# Side-chain swaps in a minibinder against CTLA-2-beta

The target is CTLA-2-beta from Protacanthopterygii.

Target sequence: MASERQDVDKEFEEWKEEHGKKYKSKEEEAKRKKIWLECRTRVIEHNKKYDSGESTFECGLNQMSDLEHHEICCGGRRSCRDEKNDS

Starting binder: GPPPYSPAEMAEVEAAFDRAMALADAGDDEGTLDQLLRILEKFPYYRKAVNYMRYMKGGYPKNIAPEVERRIDRVLRRAQ

Here is the predicted structure of the unmutated complex.
């Protein structure tokens, strides 16, 4: 149990380094880590389906694995509204 | 500027996208991918779907069958 937690914490630190993640506070980091953990859980569960032949592809973590779904839909922005600069 | 879809077309694609996101929320990544491909083949400029497909293309799915990967690349190329 404790060594599994340490392994996951180390995995998060490595993922942050790989994707150049810089959070503006410990509170922001904790929020983003929670989202990342949920994504990691979904990846693990999906890959069980791949291993059983139920899914045709594997999943993995990427640069957006610390984002909420609405942020993903907006290309990483907080809102999907058109911005003046994009027009 | 914004894509030139009629109000009826926008209603259609928004409903289809909501269904895709319901699949994603349920953890059905296979269904999400298929639904997004169907959306983008008909509505290649619908931004929410383009953004979600880029997320999925950006290394989230791996070992995708080559014909599916070509399909993804085609819809994203059209969205450029």
């Amino acid at each position: 149990m404790a060594s599994e937690r340490q392994d996951v914490d180390k995995e998060f630190e490595e993922w942050k380094e790989e994707h150049g993640k810089k959070y503006k506070s410990k509170e922001e980091e904790a929020k983003r880590k929670k989202i990342w953990l949920e994504c990691r859980t979904r990846v693990i569960e999906h890959n069980k389906k791949y291993d059983s032949g139920e899914s045709t592809f594997e999943c993995g973590l990427n640069q957006m694995s610390d984002l909420e779904h609405h942020e993903i839909c907006c290309g990483g922005r907080r809102s999907c509204r058109d911005e003046k600069n994009d027009s | 500027g914004p894509p030139p879809y009629s109000p009826a077309e926008m209603a259609e694609v928004e409903a289809a996208f909501d269904r895709a996101m319901a699949l994603a929320d349920a953890g059905d990544d296979e269904g999400t991918l298929d639904q997004l491909l169907r959306i983008l083949e008909k509505f290649p400029y619908y931004r929410k779907a383009v953004n979600y497909m880029r997320y999925m293309k950006g290394g989230y799915p791996k070992n995708i069958a080559p014909e599916v990967e070509r399909r993804i690349d085609r819809v994203l190329r059209r969205a450029q």

All structures and outcomes here are computed by a prediction model rather than measured, so real binding may differ.

## D29Q

The binder bearing D29Q is predicted to engage the target about as tightly as the baseline, which is the best design so far and here the starting binder. In helix 2, Gln29 keeps the aspartate's packing against the target's Phe57 and Cys59 and also reaches its His46. However, the binder's Tyr60 and Lys62 lose backbone hydrogen bonds, perhaps cancelling the gain. Asp29 stays.

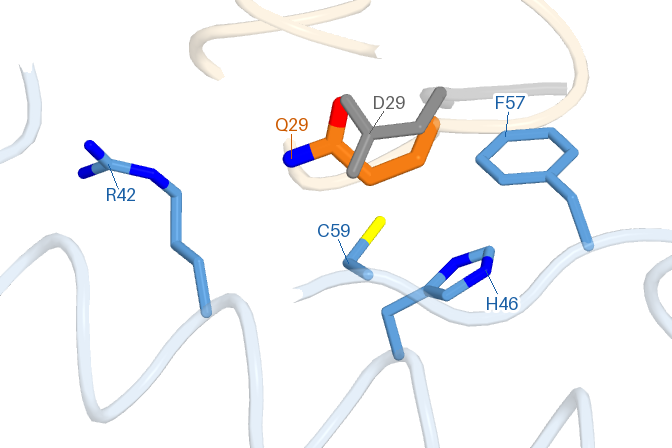
D29Q near the target's Arg42, His46, Phe57 and Cys59, with the old side chain gray, the new one orange and target residues blue. The close-ups each come from a single predicted structure, whose polar contacts are dashed; the description keeps to bonds found in a majority of the models.

## E30D

Taken alone, the E30D mutant may well bind more tightly than the baseline, according to the model. Glu30, in helix 2, hydrogen-bonds to the target's Ser55 and Thr56. The shorter aspartate releases Thr56 but keeps the Ser55 bond and the packing on Phe57. The binder's Asn63 also gains contacts with the target's Tyr50 and Glu58, so a shorter acid may let the neighboring loop settle differently. E30D joins the baseline.

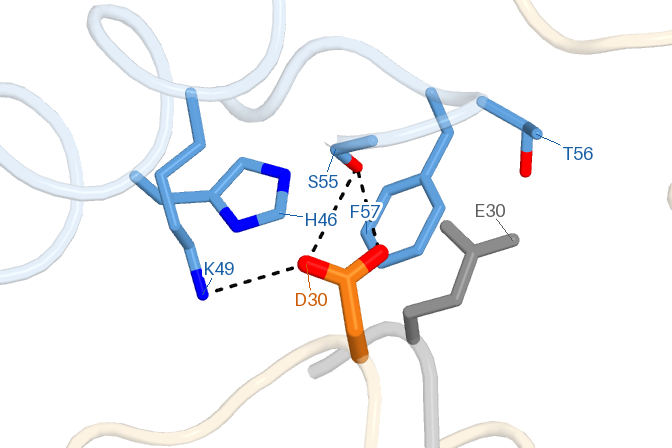
E30D beside the target's Lys49, Ser55, Thr56 and Phe57.

## N51L

Swapped into the baseline, N51L is expected to impair binding. Asn51, in helix 3, hydrogen-bonds to the backbone of the target's Cys73. Leucine packs against Cys73, Cys74 and Gly75, but its hydrocarbon side chain cannot make that bond, which probably matters more than the added packing. Asn51 is kept.

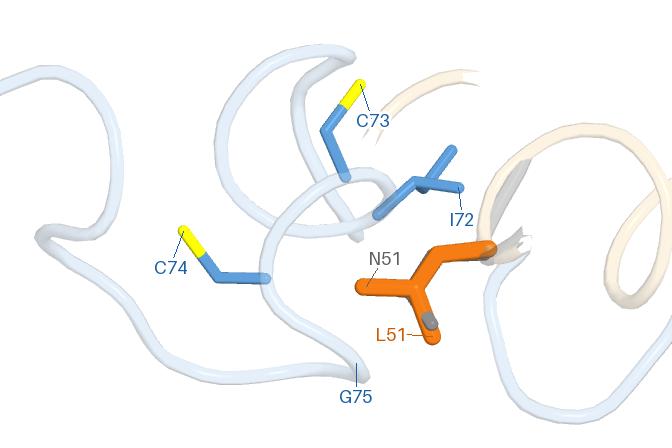
N51L beside the target's Ile72, Cys73, Cys74 and Gly75.

## D25Y

With D25Y, the modelled binder holds the target less tightly than the baseline does. Asp25, in helix 1, hydrogen-bonds to the target's His69, whereas tyrosine only grazes it. The binder's Tyr52 loses its own bond to His69 too, suggesting that the bulky ring disrupts a small polar network. Asp25 remains.

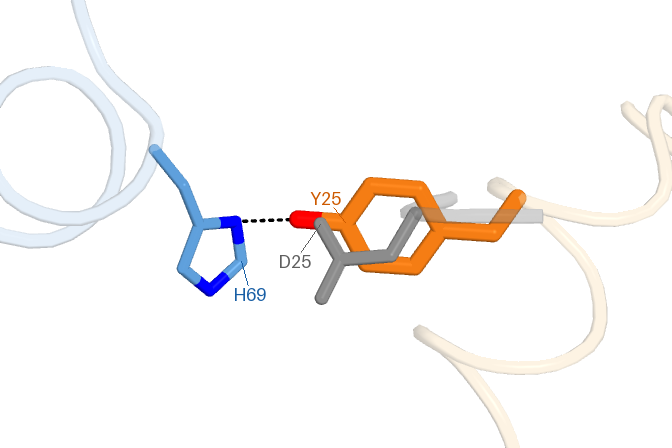
D25Y next to the target's His69.

## E69L

On its own, E69L yields weaker predicted binding than the baseline. Neither glutamate nor leucine at this helix 4 position touches the target consistently, so the contacts do not explain the drop. The swap is discarded.

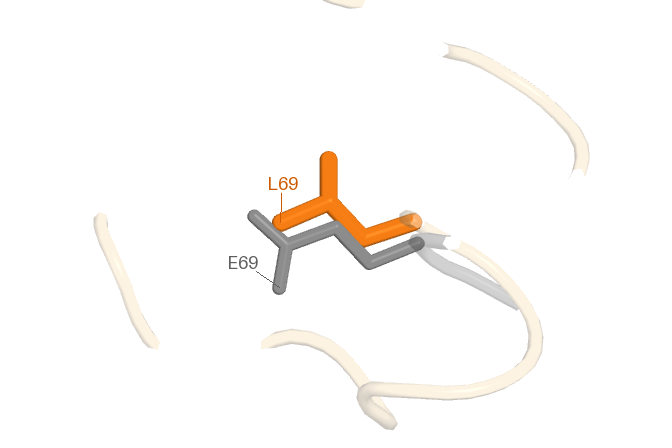
E69L, with no target residue near enough to draw.

## R47E

The R47E swap leaves predicted binding essentially unaltered. Arg47, in helix 3, only brushes the target's Cys73, and glutamate makes no lasting contact. With so little interaction to lose, reversing the charge appears to cost little. Arg47 stays.

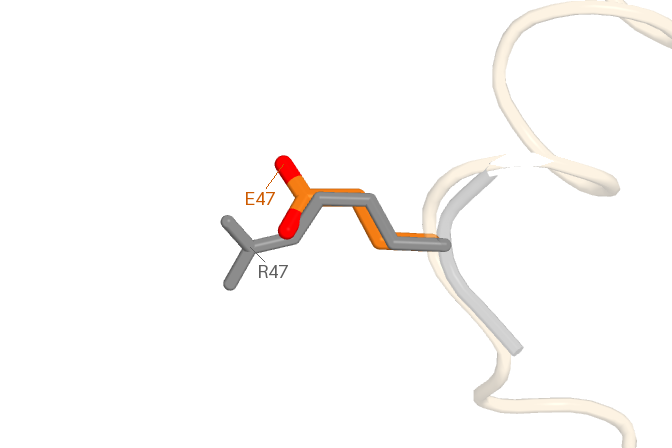
R47E, with no target residue within drawing range.

## I64M

The binder carrying I64M is expected to engage the target less tightly than the baseline. Both side chains pack on the target's Phe57 from the binder's loop, but the mutant loses hydrogen bonds from Tyr52 and Asn63 while gaining contacts at Pro61 and Lys62. Flexible methionine may brace the loop less well than branched isoleucine. Ile64 is retained.

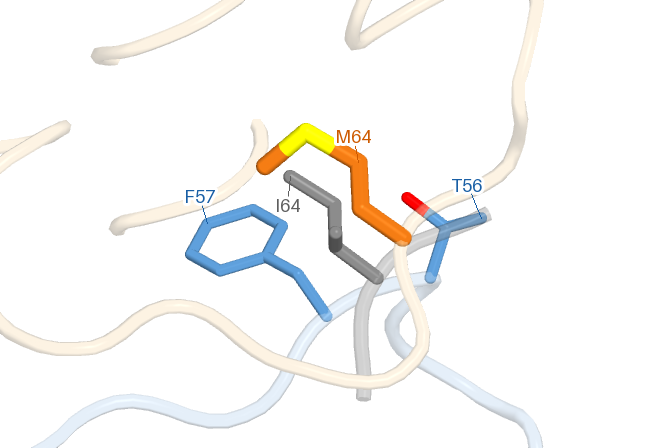
I64M near the target's Thr56 and Phe57.

## L33P

By prediction, the L33P mutant may well bind far less tightly than the baseline. Leu33 packs on the target's Phe57 from helix 2; with proline, the model cannot place the binder reliably. Proline lacks the backbone NH that helices rely on, so it probably distorts the helix as well as removing a hydrophobic contact. Leu33 stays.

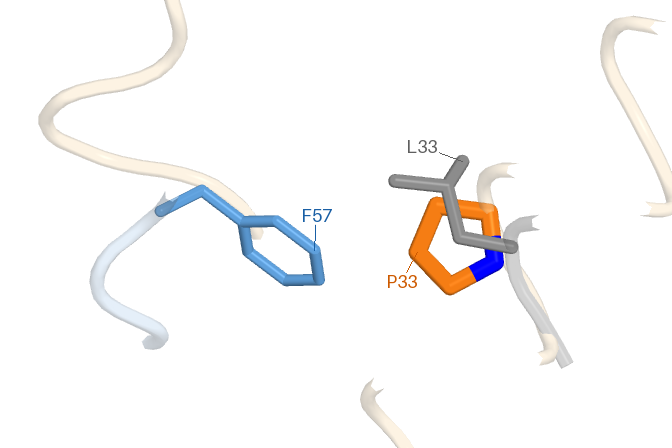
L33P beside the target's Phe57.

## N63K

Introduced into the baseline, N63K weakens computed binding. In the binder's loop, Asn63 packs on the target's Tyr50 and hydrogen-bonds to Glu58 through both side chain and backbone. Lysine keeps the backbone bond and forms a salt bridge with Glu58, but loses Tyr50. An exposed charge pair seemingly cannot replace asparagine's compact fit, and the swap is dropped.

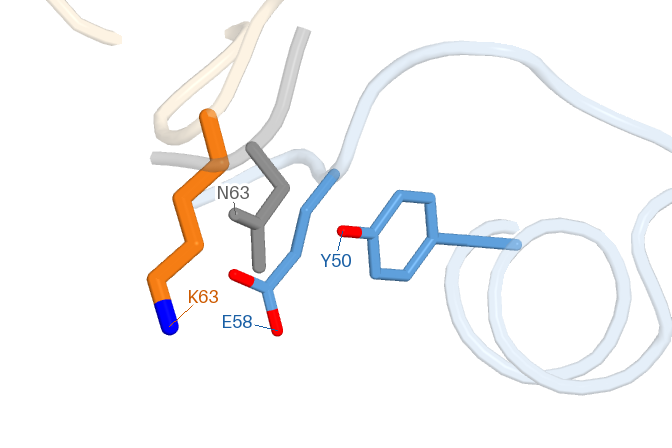
N63K near the target's Tyr50 and Glu58.

## R47V

The R47V binder has a looser predicted hold on the target than the baseline. Like arginine, valine scarcely meets the target's Cys73, and the mixed gains and losses in the binder's loop offer no clear explanation. Since glutamate is tolerated here, valine's poorer fit to a helix is a likelier cause than the lost positive charge. Arg47 remains.

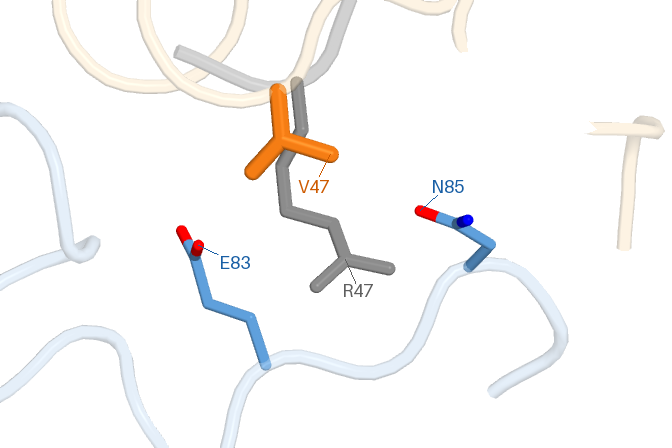
R47V with the target's Glu83 and Asn85.

## N63E

Taken alone, N63E is predicted to bind far less tightly than the baseline. No dependable bound arrangement emerges to replace Asn63's contacts with the target's Tyr50 and Glu58. A glutamate here would probably repel Glu58. Together with the lysine mutant, this suggests that the site prefers a small, neutral, polar side chain. Asn63 is kept.

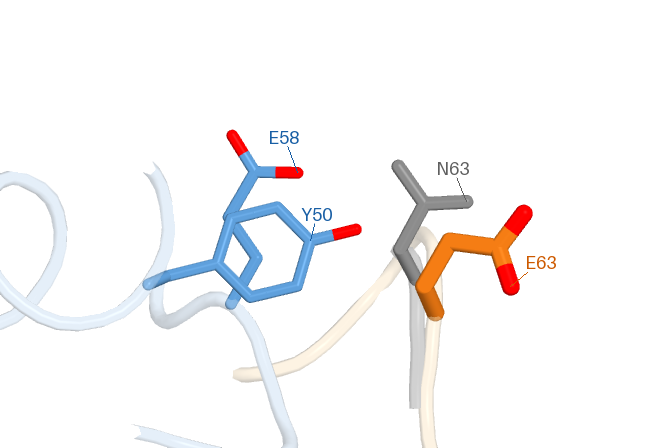
N63E near the target's Tyr50 and Glu58.

## P61L

Swapped into the baseline, P61L greatly boosts predicted binding. In the baseline's loop, Pro61 has no persistent target contact, whereas leucine packs on the target's Phe57. The binder's Tyr60 regains its packing on Val43, and Tyr60 and Lys62 form backbone hydrogen bonds with the target's Gly60 and Glu58, although Tyr52 and Asn63 each lose a bond. Leucine plausibly covers the aromatic ring better while freeing the loop to align with the target's backbone. P61L joins E30D in the baseline.

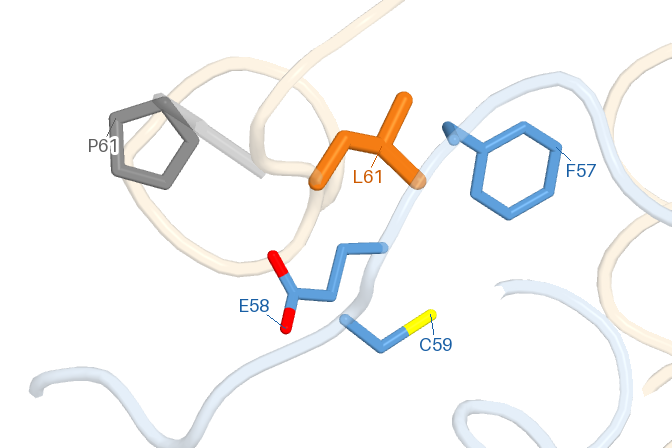
P61L near the target's Phe57, Glu58 and Cys59, with the old binder overlaid on the new pose.

## A24Q

The binder bearing A24Q is modelled to engage the target about as tightly as the new baseline. Ala24, in helix 1, lies just at the reach of the target's Arg42 and His69. Glutamine packs on His69, and the binder's Tyr52 recovers its hydrogen bond there, but these additions bring no clear benefit. Ala24 stays.

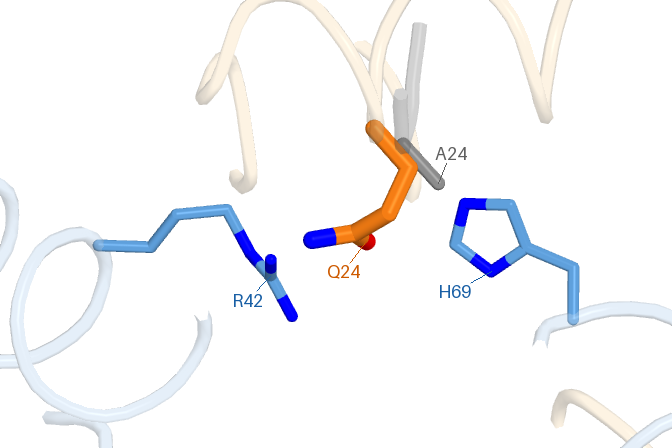
A24Q near the target's Arg42 and His69.

## G58Q

In the model, the G58Q mutant may well bind as tightly as the baseline. Gly58, in the binder's loop, hardly contacts the target's Asn62, while Gln58 hydrogen-bonds to it through its backbone. The new bond does not use the glutamine side chain, which may be why the swap adds little. Gly58 is retained.

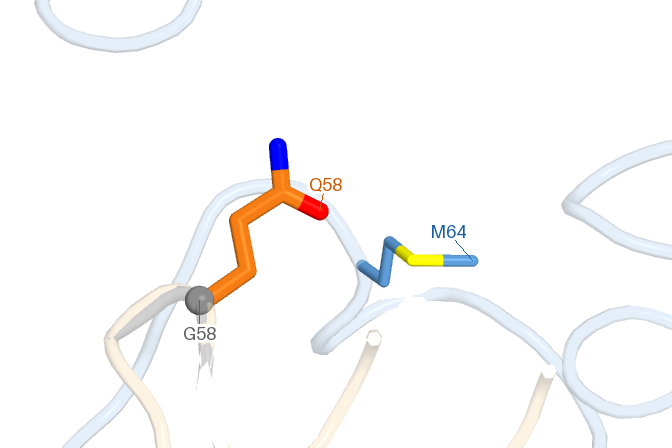
G58Q beside the target's Met64.

## A65G

Placed in the baseline, A65G makes no clear difference to expected binding. Ala65, in the loop, packs on the target's Thr56 and shares a backbone hydrogen bond with it. Glycine keeps neither interaction, so this contact appears dispensable. Ala65 remains.

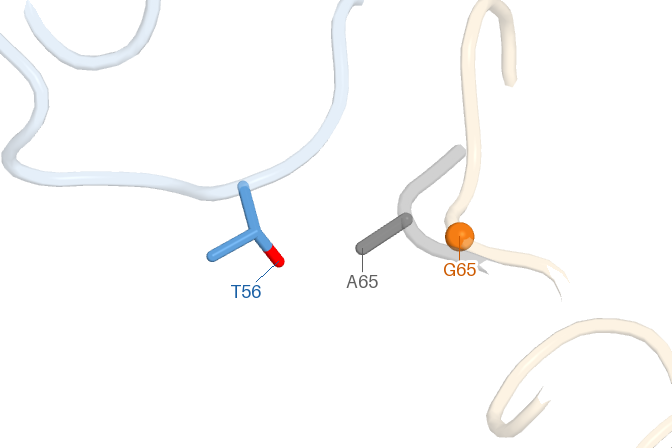
A65G next to the target's Thr56.

## R47Y

With R47Y, predicted binding is about as tight as the baseline's. Tyrosine packs on the target's Cys80, where arginine only skims Cys73. As with glutamate, the result suggests that this helix 3 position contributes little directly to the interface. Arg47 stays.

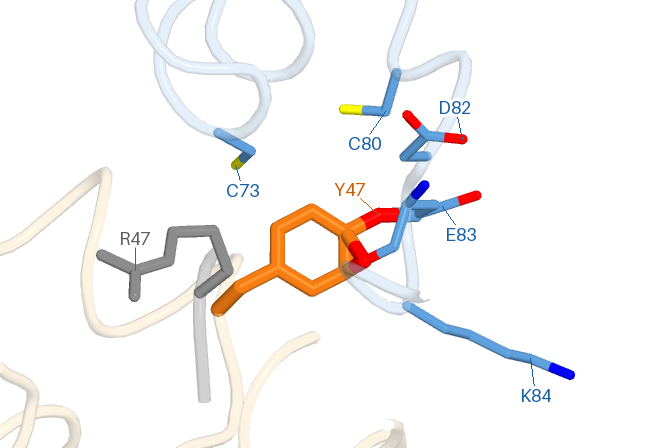
R47Y near the target's Cys73, Cys80 and Glu83.

## The final design

The best design carries E30D and P61L. It is predicted to bind far better than the starting binder, with a confidently modelled interface.

Final binder: GPPPYSPAEMAEVEAAFDRAMALADAGDDDGTLDQLLRILEKFPYYRKAVNYMRYMKGGYLKNIAPEVERRIDRVLRRAQ

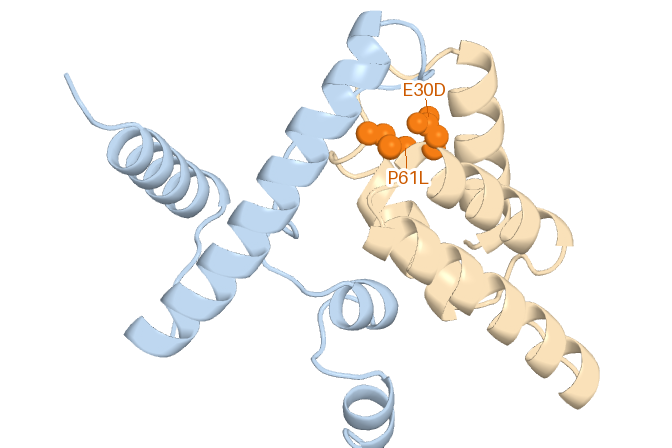
The final complex, with the target pale blue, the binder pale orange and the side chains changed from the start as orange spheres.

## What this target wants from a binder

The predictions favor hydrophobic cover for the target's Phe57, supplied by the binder's Leu33, Leu61 and Ile64. Alongside it, the binder's Tyr60 and Lys62 pair with the target's backbone, and compact, neutral Asn63 meets the target's Tyr50 and Glu58. Position 30 favors the short acid aspartate, which in the final model bonds to the target's Ser55 and forms a salt bridge with its Lys49.

Around the target's His69 and Cys73, the predictions favor small hydrogen-bonding side chains, the binder's Asp25 and Asn51. The binder's aromatic Phe17, Tyr52 and Tyr55 also pack in this region, though no swap tests them. Binder positions 24, 29, 58 and 65 each tolerate the one alternative tried.

In the binder, the predictions argue most strongly against proline at 33 and glutamate at 63. They also disfavor lysine at 63, methionine at 64, valine at 47, leucine at 69, and trading the hydrogen bonds at 25 and 51 for bulk. An extra contact alone is no guarantee of tighter predicted binding.